User: The target is the UPF0235 protein ENS08_13500 from Chloroflexota: MAKKEHRFVGGEGGAALAVRITPRARANEIVEVMDNGVVRIRLTASEKGDLNRALIEFLADVLGAPVDRLDIVAGETGREKLVSILDVDAAVVQQRLLNRMSG
The starting binder is a nanobody: QVQLQESGGGLVQAGGSLRLSCTYSGQISAADTIGWFRQAPGKERETVATIAIGILITQYADAVKGRFTISRDNAKDTVYLEMNSLKPEDTAVYYCASLRVVGGREVVDNWGQGTQVTVSS

The predicted pose of the binder on its target:
């Protein structure tokens, strides 16, 4: 991004998730929502693959949302990421994550 | 809303070091970010470093990479900015701020009052 803008965007627009990814897993799954709110996720993709796309596609499936509503706003590289989800209530996101947990 | 209070500013010689502290309180989530910003006289406020508080992702402005380190002590609800190899151009008021994701972007939600850092040549 050649230019950055620092502003408040008005209106209710969505939720944000802090995620920690285990790559090269046997299946894509939500492992837990930690007490501090961090979401632990396993993905089959490797770090050398397109981990960001795999994350976005998996979360979109979990949340029942189109992929274009999700974006990675921090942690472009690495296993920790901050994800933005547009046009969704944070409570709905939490319920969907909890319902999808393996365990 | 997150409340923020900075401390640790002061006068230091070029080449020296200083550590700033930012204590935060109030409703904060793992998806929130705390950042250090600075404003030199006659210039716009600029980002120095940020840390996502739940997952500890750090980001730095190019001008401070390798010299400054942002970190968090979760037990004290405190974010630090360790500033090494200070230069006169680092002279500024340093502000702590909370950031929230709104509309796919990180946006400052609240500011601290600022602490002066002066680097003598």
């Amino acid at each position: 991004m050649a230019k950055k803008e620092h502003r408040f965007v008005g209106g209710e627009g969505g939720a944000a998730l802090a995620v920690r990814i285990t790559p090269r897993a046997r299946a894509n799954e939500i492992v837990e929502v930690m007490d501090n709110g961090v979401v632990r996720i396993r993905l089959t993709a490797s770090e050398k693959g397109d981990l960001n796309r795999a994350l976005i596609e998996f979360l979109a499936d979990v949340l029942g949302a189109p992929v274009d509503r999700l974006d990675i706003v921090a942690g472009e590289t690495g296993r920790e990421k901050l994800v933005s989800i547009l046009d969704v209530d944070a409570a709905v996101v939490q319920q969907r994550l909890l319902n999808r947990m393996s365990g | 809303q997150v409340q923020l209070q900075e401390s640790g500013g002061g006068l230091v010689q070029a080449g020296g070091s200083l550590r700033l502290s930012c204590t935060y309180s109030g409703q904060i989530s793992a998806a929130d970010t705390i950042g250090w910003f600075r404003q030199a006289p006659g210039k716009e406020r600029e980002t120095v470093a940020t840390i996502a508080i739940g997952i500890l992702i750090t980001q730095y402005a190019d001008a401070v990479k390798g010299r400054f380190t942002i970190s968090r002590d979760n037990a004290k609800d405190t974010v630090y900015l360790e500033m090494n190899s200070l230069k006169p151009e680092d002279t500024a008021v340093y502000y702590c701020a909370s950031l929230r994701v709104v509309g796919g972007r990180e946006v400052v939600d609240n500011w601290g009052q600022g602490t002066q850092v002066t680097v003598s040549s």
Where does it sit?

Expert: It lies across the target's strands and neighboring loops. In CDR1, binder A30 meets target G37 and V38, and binder A31 meets A16 and L17. In CDR2, I55 nestles among target A18, V38, E80, K81 and L82, while I57 rests against A74, G75, E80 and K81. In CDR3, V101 contacts target A16, V73 and S84, and the backbone of G104 hydrogen-bonds to S84. Numbering is sequential along each chain, not an antibody scheme. All structures and binding effects here are computed rather than measured.

Each trial is compared with the reference, meaning the best design so far.

User: Consider I to V at position 57. Does it raise, lower, or preserve binding?

Expert: It raises predicted binding, so V57 enters the reference. Valine keeps isoleucine's contacts with target A74, G75 and E80 but gives up K81. The shorter branched side chain may fit this spot more comfortably.

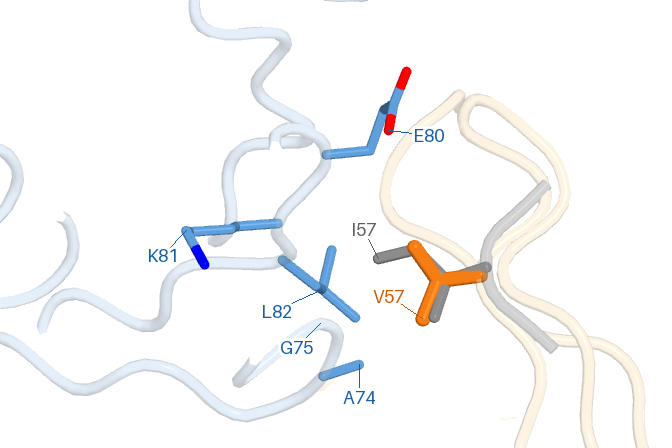
I to V at position 57, with the old side chain gray, the new one orange, and target A74, G75, E80, K81 and L82 blue. These views use one predicted model apiece and draw its polar contacts as dashes; the description keeps to bonds found in a majority of the models.

User: Would T to I at position 33 strengthen the binder's grip?

Expert: No, modelled binding stays roughly where it was, and T33 remains. This CDR1 threonine only grazes target L82. Isoleucine settles against it, as does binder I55 in a shifted pose, but the added hydrophobic contact brings no clear benefit.

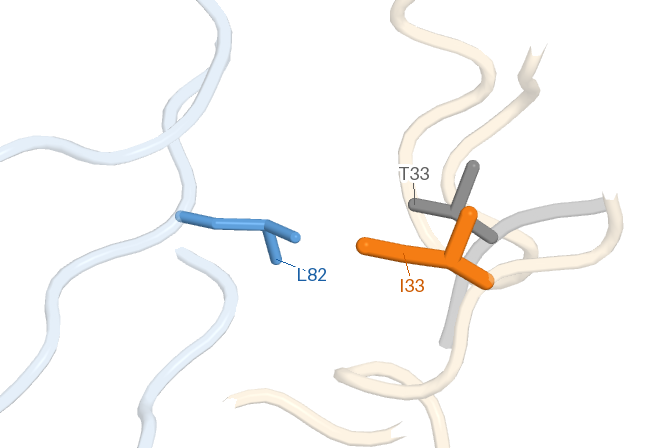
T to I at position 33, beside target L82.

User: Should V to E at position 57 be avoided?

Expert: Not necessarily; it is predicted to be neutral, and the reference keeps V57. Glutamate loses valine's contact with target E80, perhaps through charge repulsion, and only brushes A74 and G75. The pose moves, with binder I55 trading target V38 for L82.

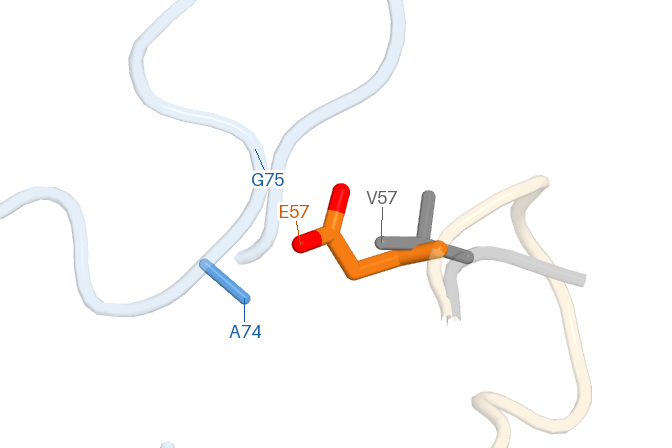
V to E at position 57 near target A74 and G75, with the old binder laid onto the new pose.

User: Is G to S at position 104 harmful or helpful to the complex?

Expert: Neither; it is computed to be roughly neutral, so G104 stays. In the reference, this glycine lightly touches target V73, S84 and L86. Serine reaches target D71, but placing a small, uncharged side chain against that acid appears to add little.

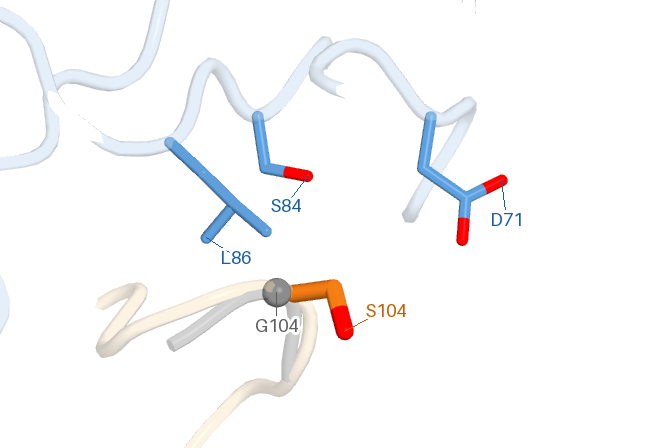
G to S at position 104, with target D71, S84 and L86.

User: Consider G to L at position 54. Does binding rise, fall, or hold?

Expert: It holds in the prediction, and the replacement is not kept. Leucine in CDR2 leans on target N36 and V38, which glycine only skims along with R20. Binder A52 and I55 also gain target L82, and V101 gains V73, so more contact need not mean a better design.

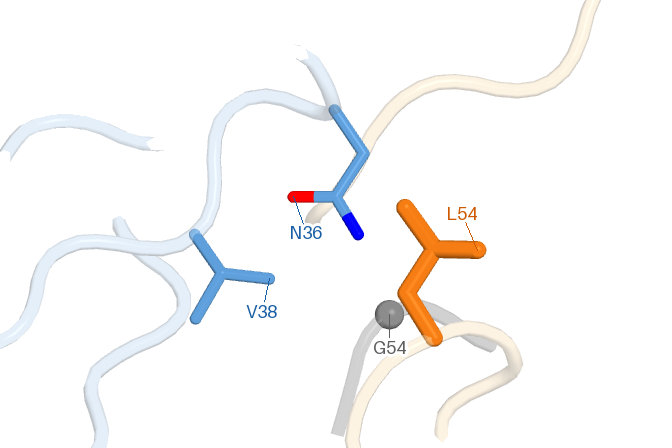
G to L at position 54, beside target N36 and V38.

User: Would V to T at position 57 tighten the grip?

Expert: No, it greatly weakens the predicted grip, so V57 stays. Valine's packing against target A74, G75 and E80 gives way to a hydrogen bond with the E80 backbone, and the pose shifts. Glutamate also loses packing here without a penalty, so neither polarity nor lost packing alone explains the drop.

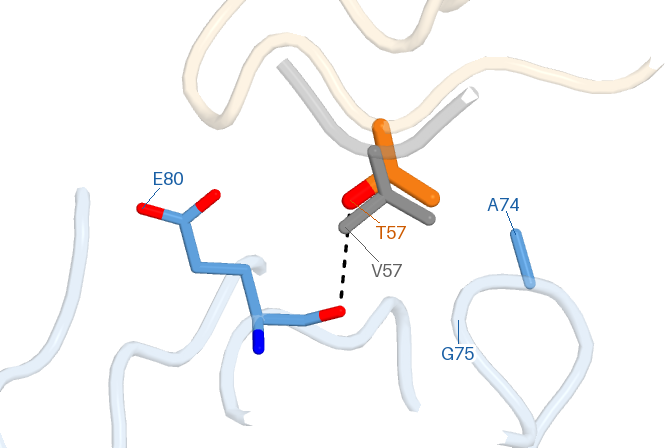
V to T at position 57, with target A74, G75 and E80.

User: Should Q to Y at position 59 be avoided?

Expert: Not necessarily; the expected effect is neutral, and Q59 remains. This CDR2 glutamine grazes target V73 and A74, while tyrosine finds no lasting partner. The binder repositions, bringing its A52 and I55 against target L82 and its V101 against V73, with no net gain.

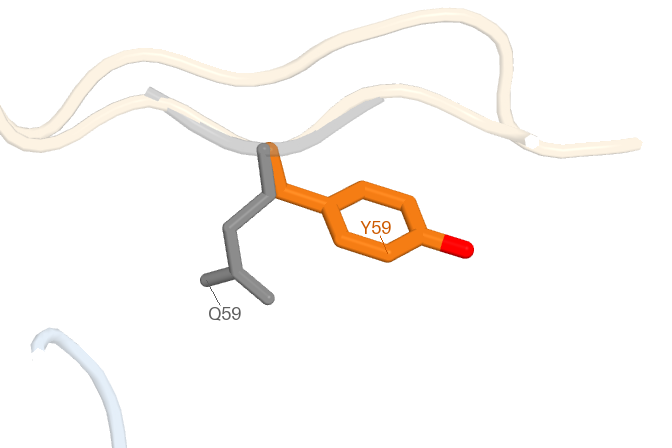
Q to Y at position 59, with the old binder laid onto the new pose and no target residue close enough to draw.

User: Is I to H at position 55 harmful or helpful?

Expert: Very harmful, by prediction, so the reference keeps I55. Isoleucine sits among target A18, V38, E80 and K81, whereas the histidine variant cannot be placed reliably on the target. A polar ring probably suits this patch of nonpolar groups and side-chain stems poorly, though its contacts are unknown.

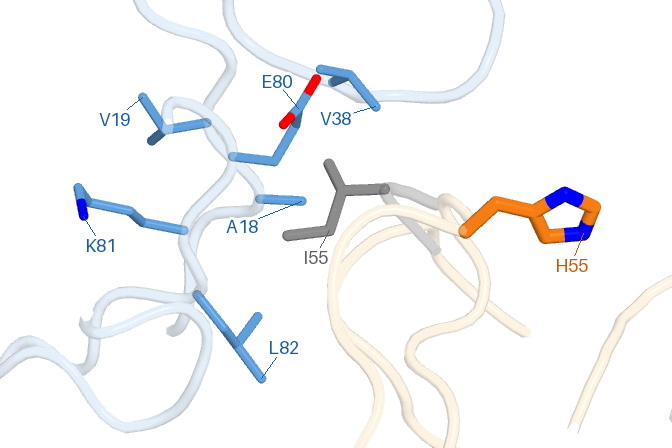
I to H at position 55, with the variant laid onto the earlier pose among target A18, V19, V38, E80, K81 and L82.

User: Consider G to R at position 104. Does it raise, lower, or preserve binding?

Expert: It raises computed binding, and R104 joins V57 in the reference. Where glycine makes only glancing contact, arginine forms a salt bridge with target D71, hydrogen-bonds to the D68 backbone, and lies against D71 and L86. Binder A52 and I55 also gain target L82. Arginine's reach and positive charge plausibly supply what serine lacks.

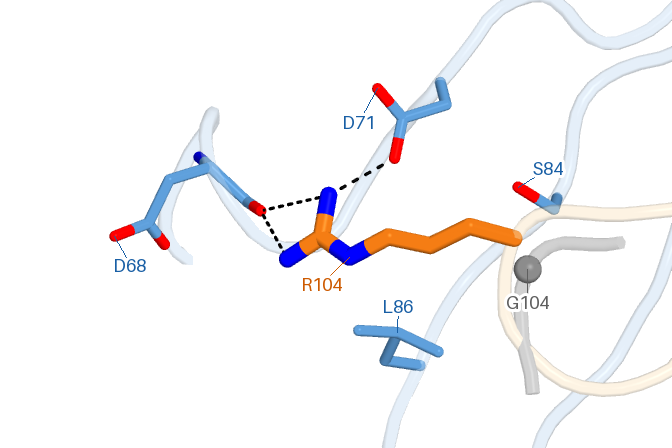
G to R at position 104, with target D68, D71, S84 and L86.

User: Would A to S at position 31 strengthen the hold on the target?

Expert: No, predicted binding stays about level, and A31 is retained. Both small side chains rest on target A16, and the added hydroxyl appears to find no useful partner.

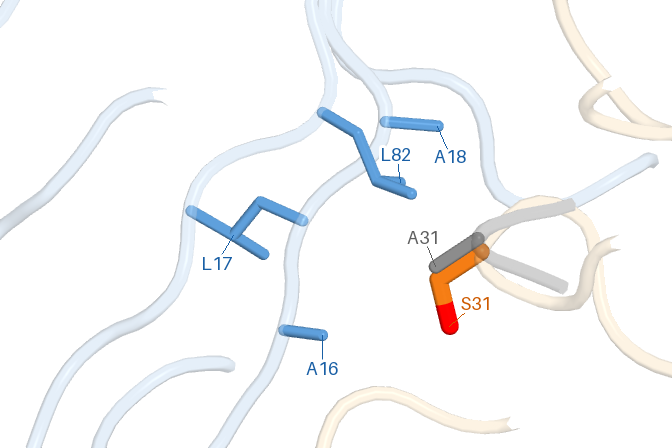
A to S at position 31, with target A16, L17, A18 and L82.

User: Should V to E at position 108 be avoided?

Expert: Yes, modelled binding drops sharply, so V108 stays. Neither residue at this CDR3 position keeps steady contact with the target, yet the pose changes. Binder V101 loses target S84, and R104 loses L86 and its bond to the D68 backbone, while binder Q59 gains a hydrogen bond to the V73 backbone. Valine may help hold CDR3 in shape.

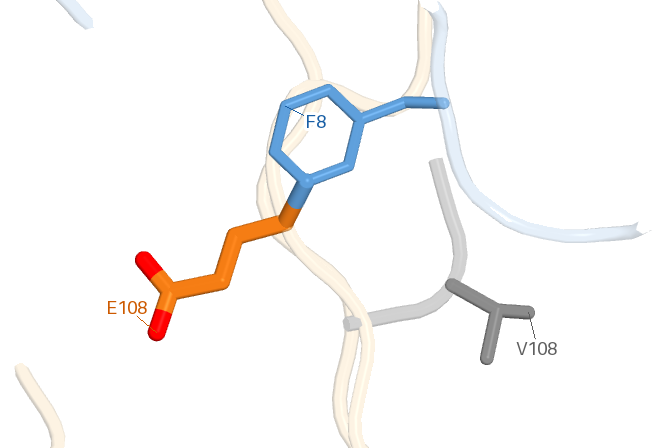
V to E at position 108 near target F8, with the old binder laid onto the new pose.

User: Is V to A at position 107 harmful or helpful to the complex?

Expert: Neither; the prediction is roughly neutral, and V107 remains. Neither side chain engages the target consistently from this part of CDR3. Elsewhere, binder Q27 gains packing and a hydrogen bond with target H6, without a clear advantage.

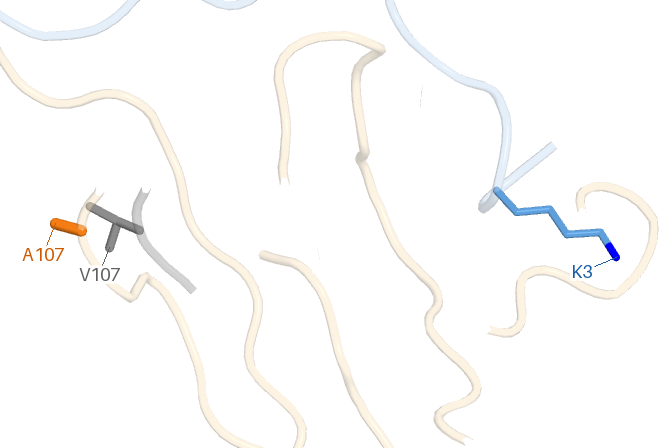
V to A at position 107, with target K3.

User: Consider E to R at position 106. Does binding rise, fall, or hold?

Expert: It is predicted to rise, and R106 joins the reference. Both side chains at this CDR3 position merely brush target V73, A74 and L82, so contacts do not explain the gain. Reversing the charge might suit a face bearing target D71 and E80, but no new salt bridge appears.

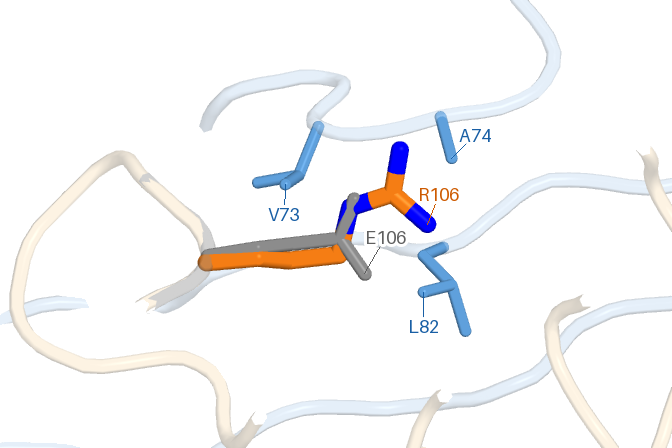
E to R at position 106, with target V73, A74 and L82.

User: Would R to M at position 106 strengthen the grip?

Expert: No, the computed grip is much weaker, so R106 stays. Methionine retains faint contact with target A74 and L82 and loses the light touch on V73. That small difference does not account for so large a fall, but a long, flexible side chain seems insufficient.

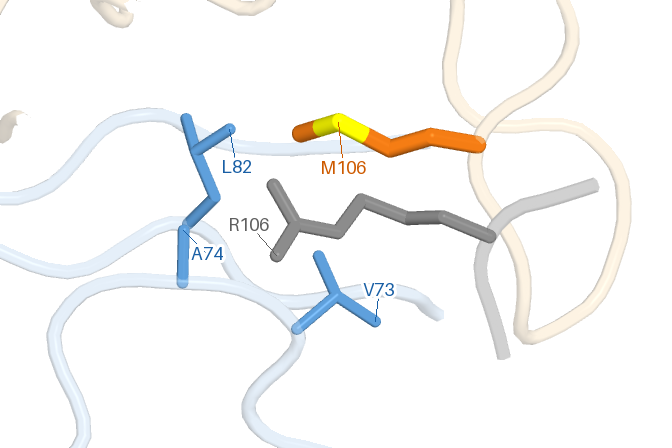
R to M at position 106, with target V73, A74 and L82.

User: Should R to Y at position 106 be avoided?

Expert: Yes, expected binding falls steeply, and R106 is retained. Tyrosine presses against target V73, which arginine only skims. Binder Q59 gains target A74, and V101 gains V73 and L82. However, binder A52 loses target L82, V101 loses A16, and R104 loses L86. Accommodating the ring may disturb more useful packing nearby.

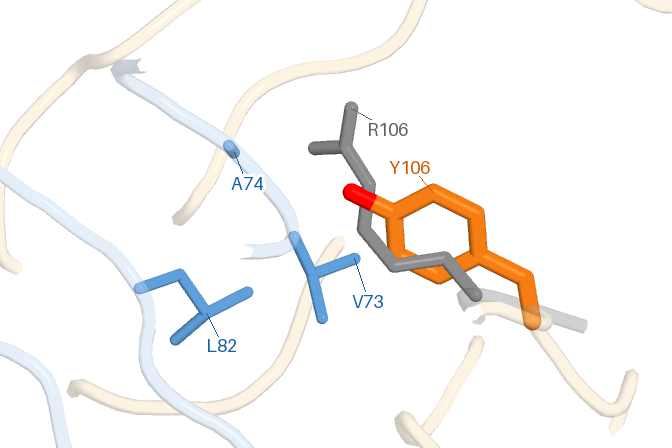
R to Y at position 106, with target V73, A74 and L82.

User: Is R to G at position 104 harmful or helpful?

Expert: Harmful in the prediction, so R104 stays. Glycine surrenders the salt bridge to target D71, the bond to the D68 backbone and the contact with L86. In the shifted pose, its backbone bonds to target S84 and binder V101 gains V73, apparently too little to compensate. Arginine here seems to matter even with R106 present.

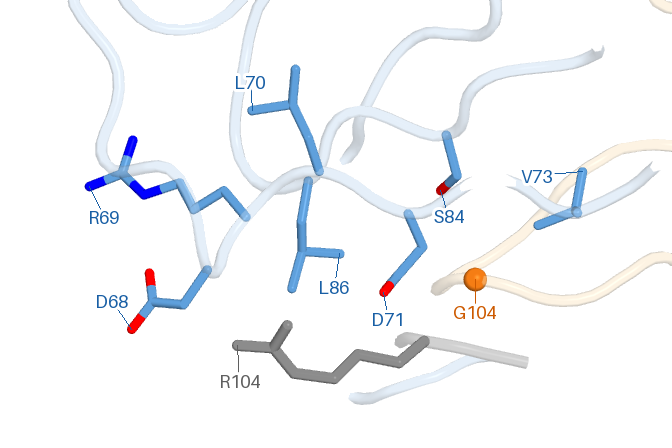
R to G at position 104, with target residues including D68, D71, S84 and L86.

User: Consider A to V at position 30. Does it raise, lower, or preserve binding?

Expert: It preserves modelled binding, and A30 remains. Alanine contacts target G37, while valine also reaches A18 and N36. There seems to be room for the extra bulk but little reward for it.

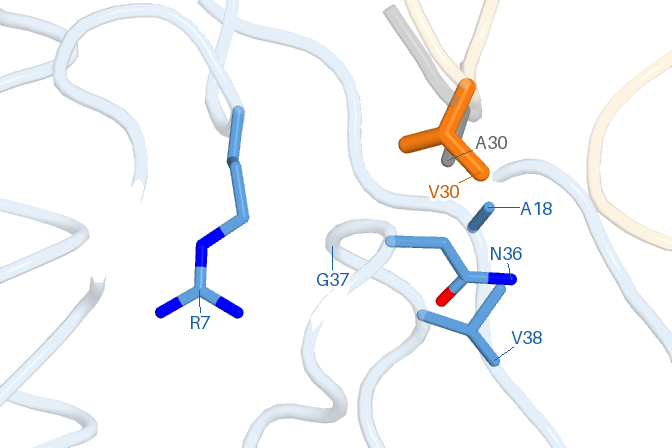
A to V at position 30, with target R7, A18, N36, G37 and V38.

User: Which design is best overall, and what does this target want from a binder?

Expert: The best combines I to V at position 57, G to R at position 104 and E to R at position 106. It is predicted to bind far better than the start, with a confidently modelled interface.

Its sequence is: QVQLQESGGGLVQAGGSLRLSCTYSGQISAADTIGWFRQAPGKERETVATIAIGILVTQYADAVKGRFTISRDNAKDTVYLEMNSLKPEDTAVYYCASLRVVGRRRVVDNWGQGTQVTVSS

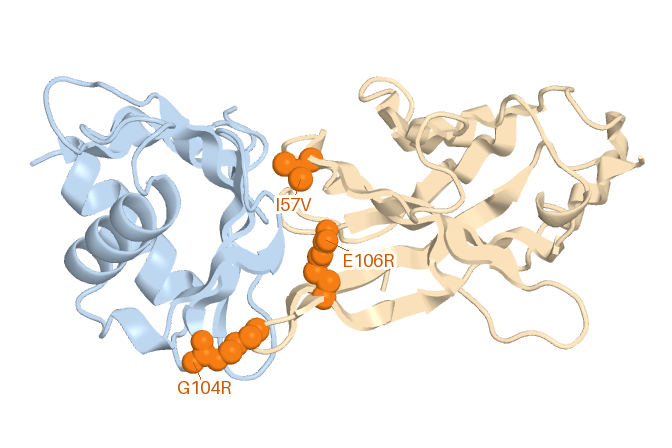
The whole final complex, with the target pale blue, the binder pale orange, and side chains that differ from the start as orange spheres.

The predictions favor a nonpolar CDR2 center, with I55 among target A18, V38, E80, K81 and L82, A52 against L82, and compact V57 against A74, G75 and E80. In CDR3, they favor arginine at 104, reaching target D71, L86 and the D68 backbone, and arginine at 106, for reasons the contacts leave open. Binder V101 contributes packing against target A16 and S84. In CDR1, Q27 bonds to target H6, while A30 and A31 meet target G37 and A16 and tolerate modest changes.

The predictions argue against histidine at 55, threonine at 57, methionine or tyrosine at 106, and a return to glycine at 104. They also disfavor glutamate at 108, even though that position has no steady contact with the target. Extra hydrophobic bulk at 30, 33 or 54 adds contact without improving predicted binding.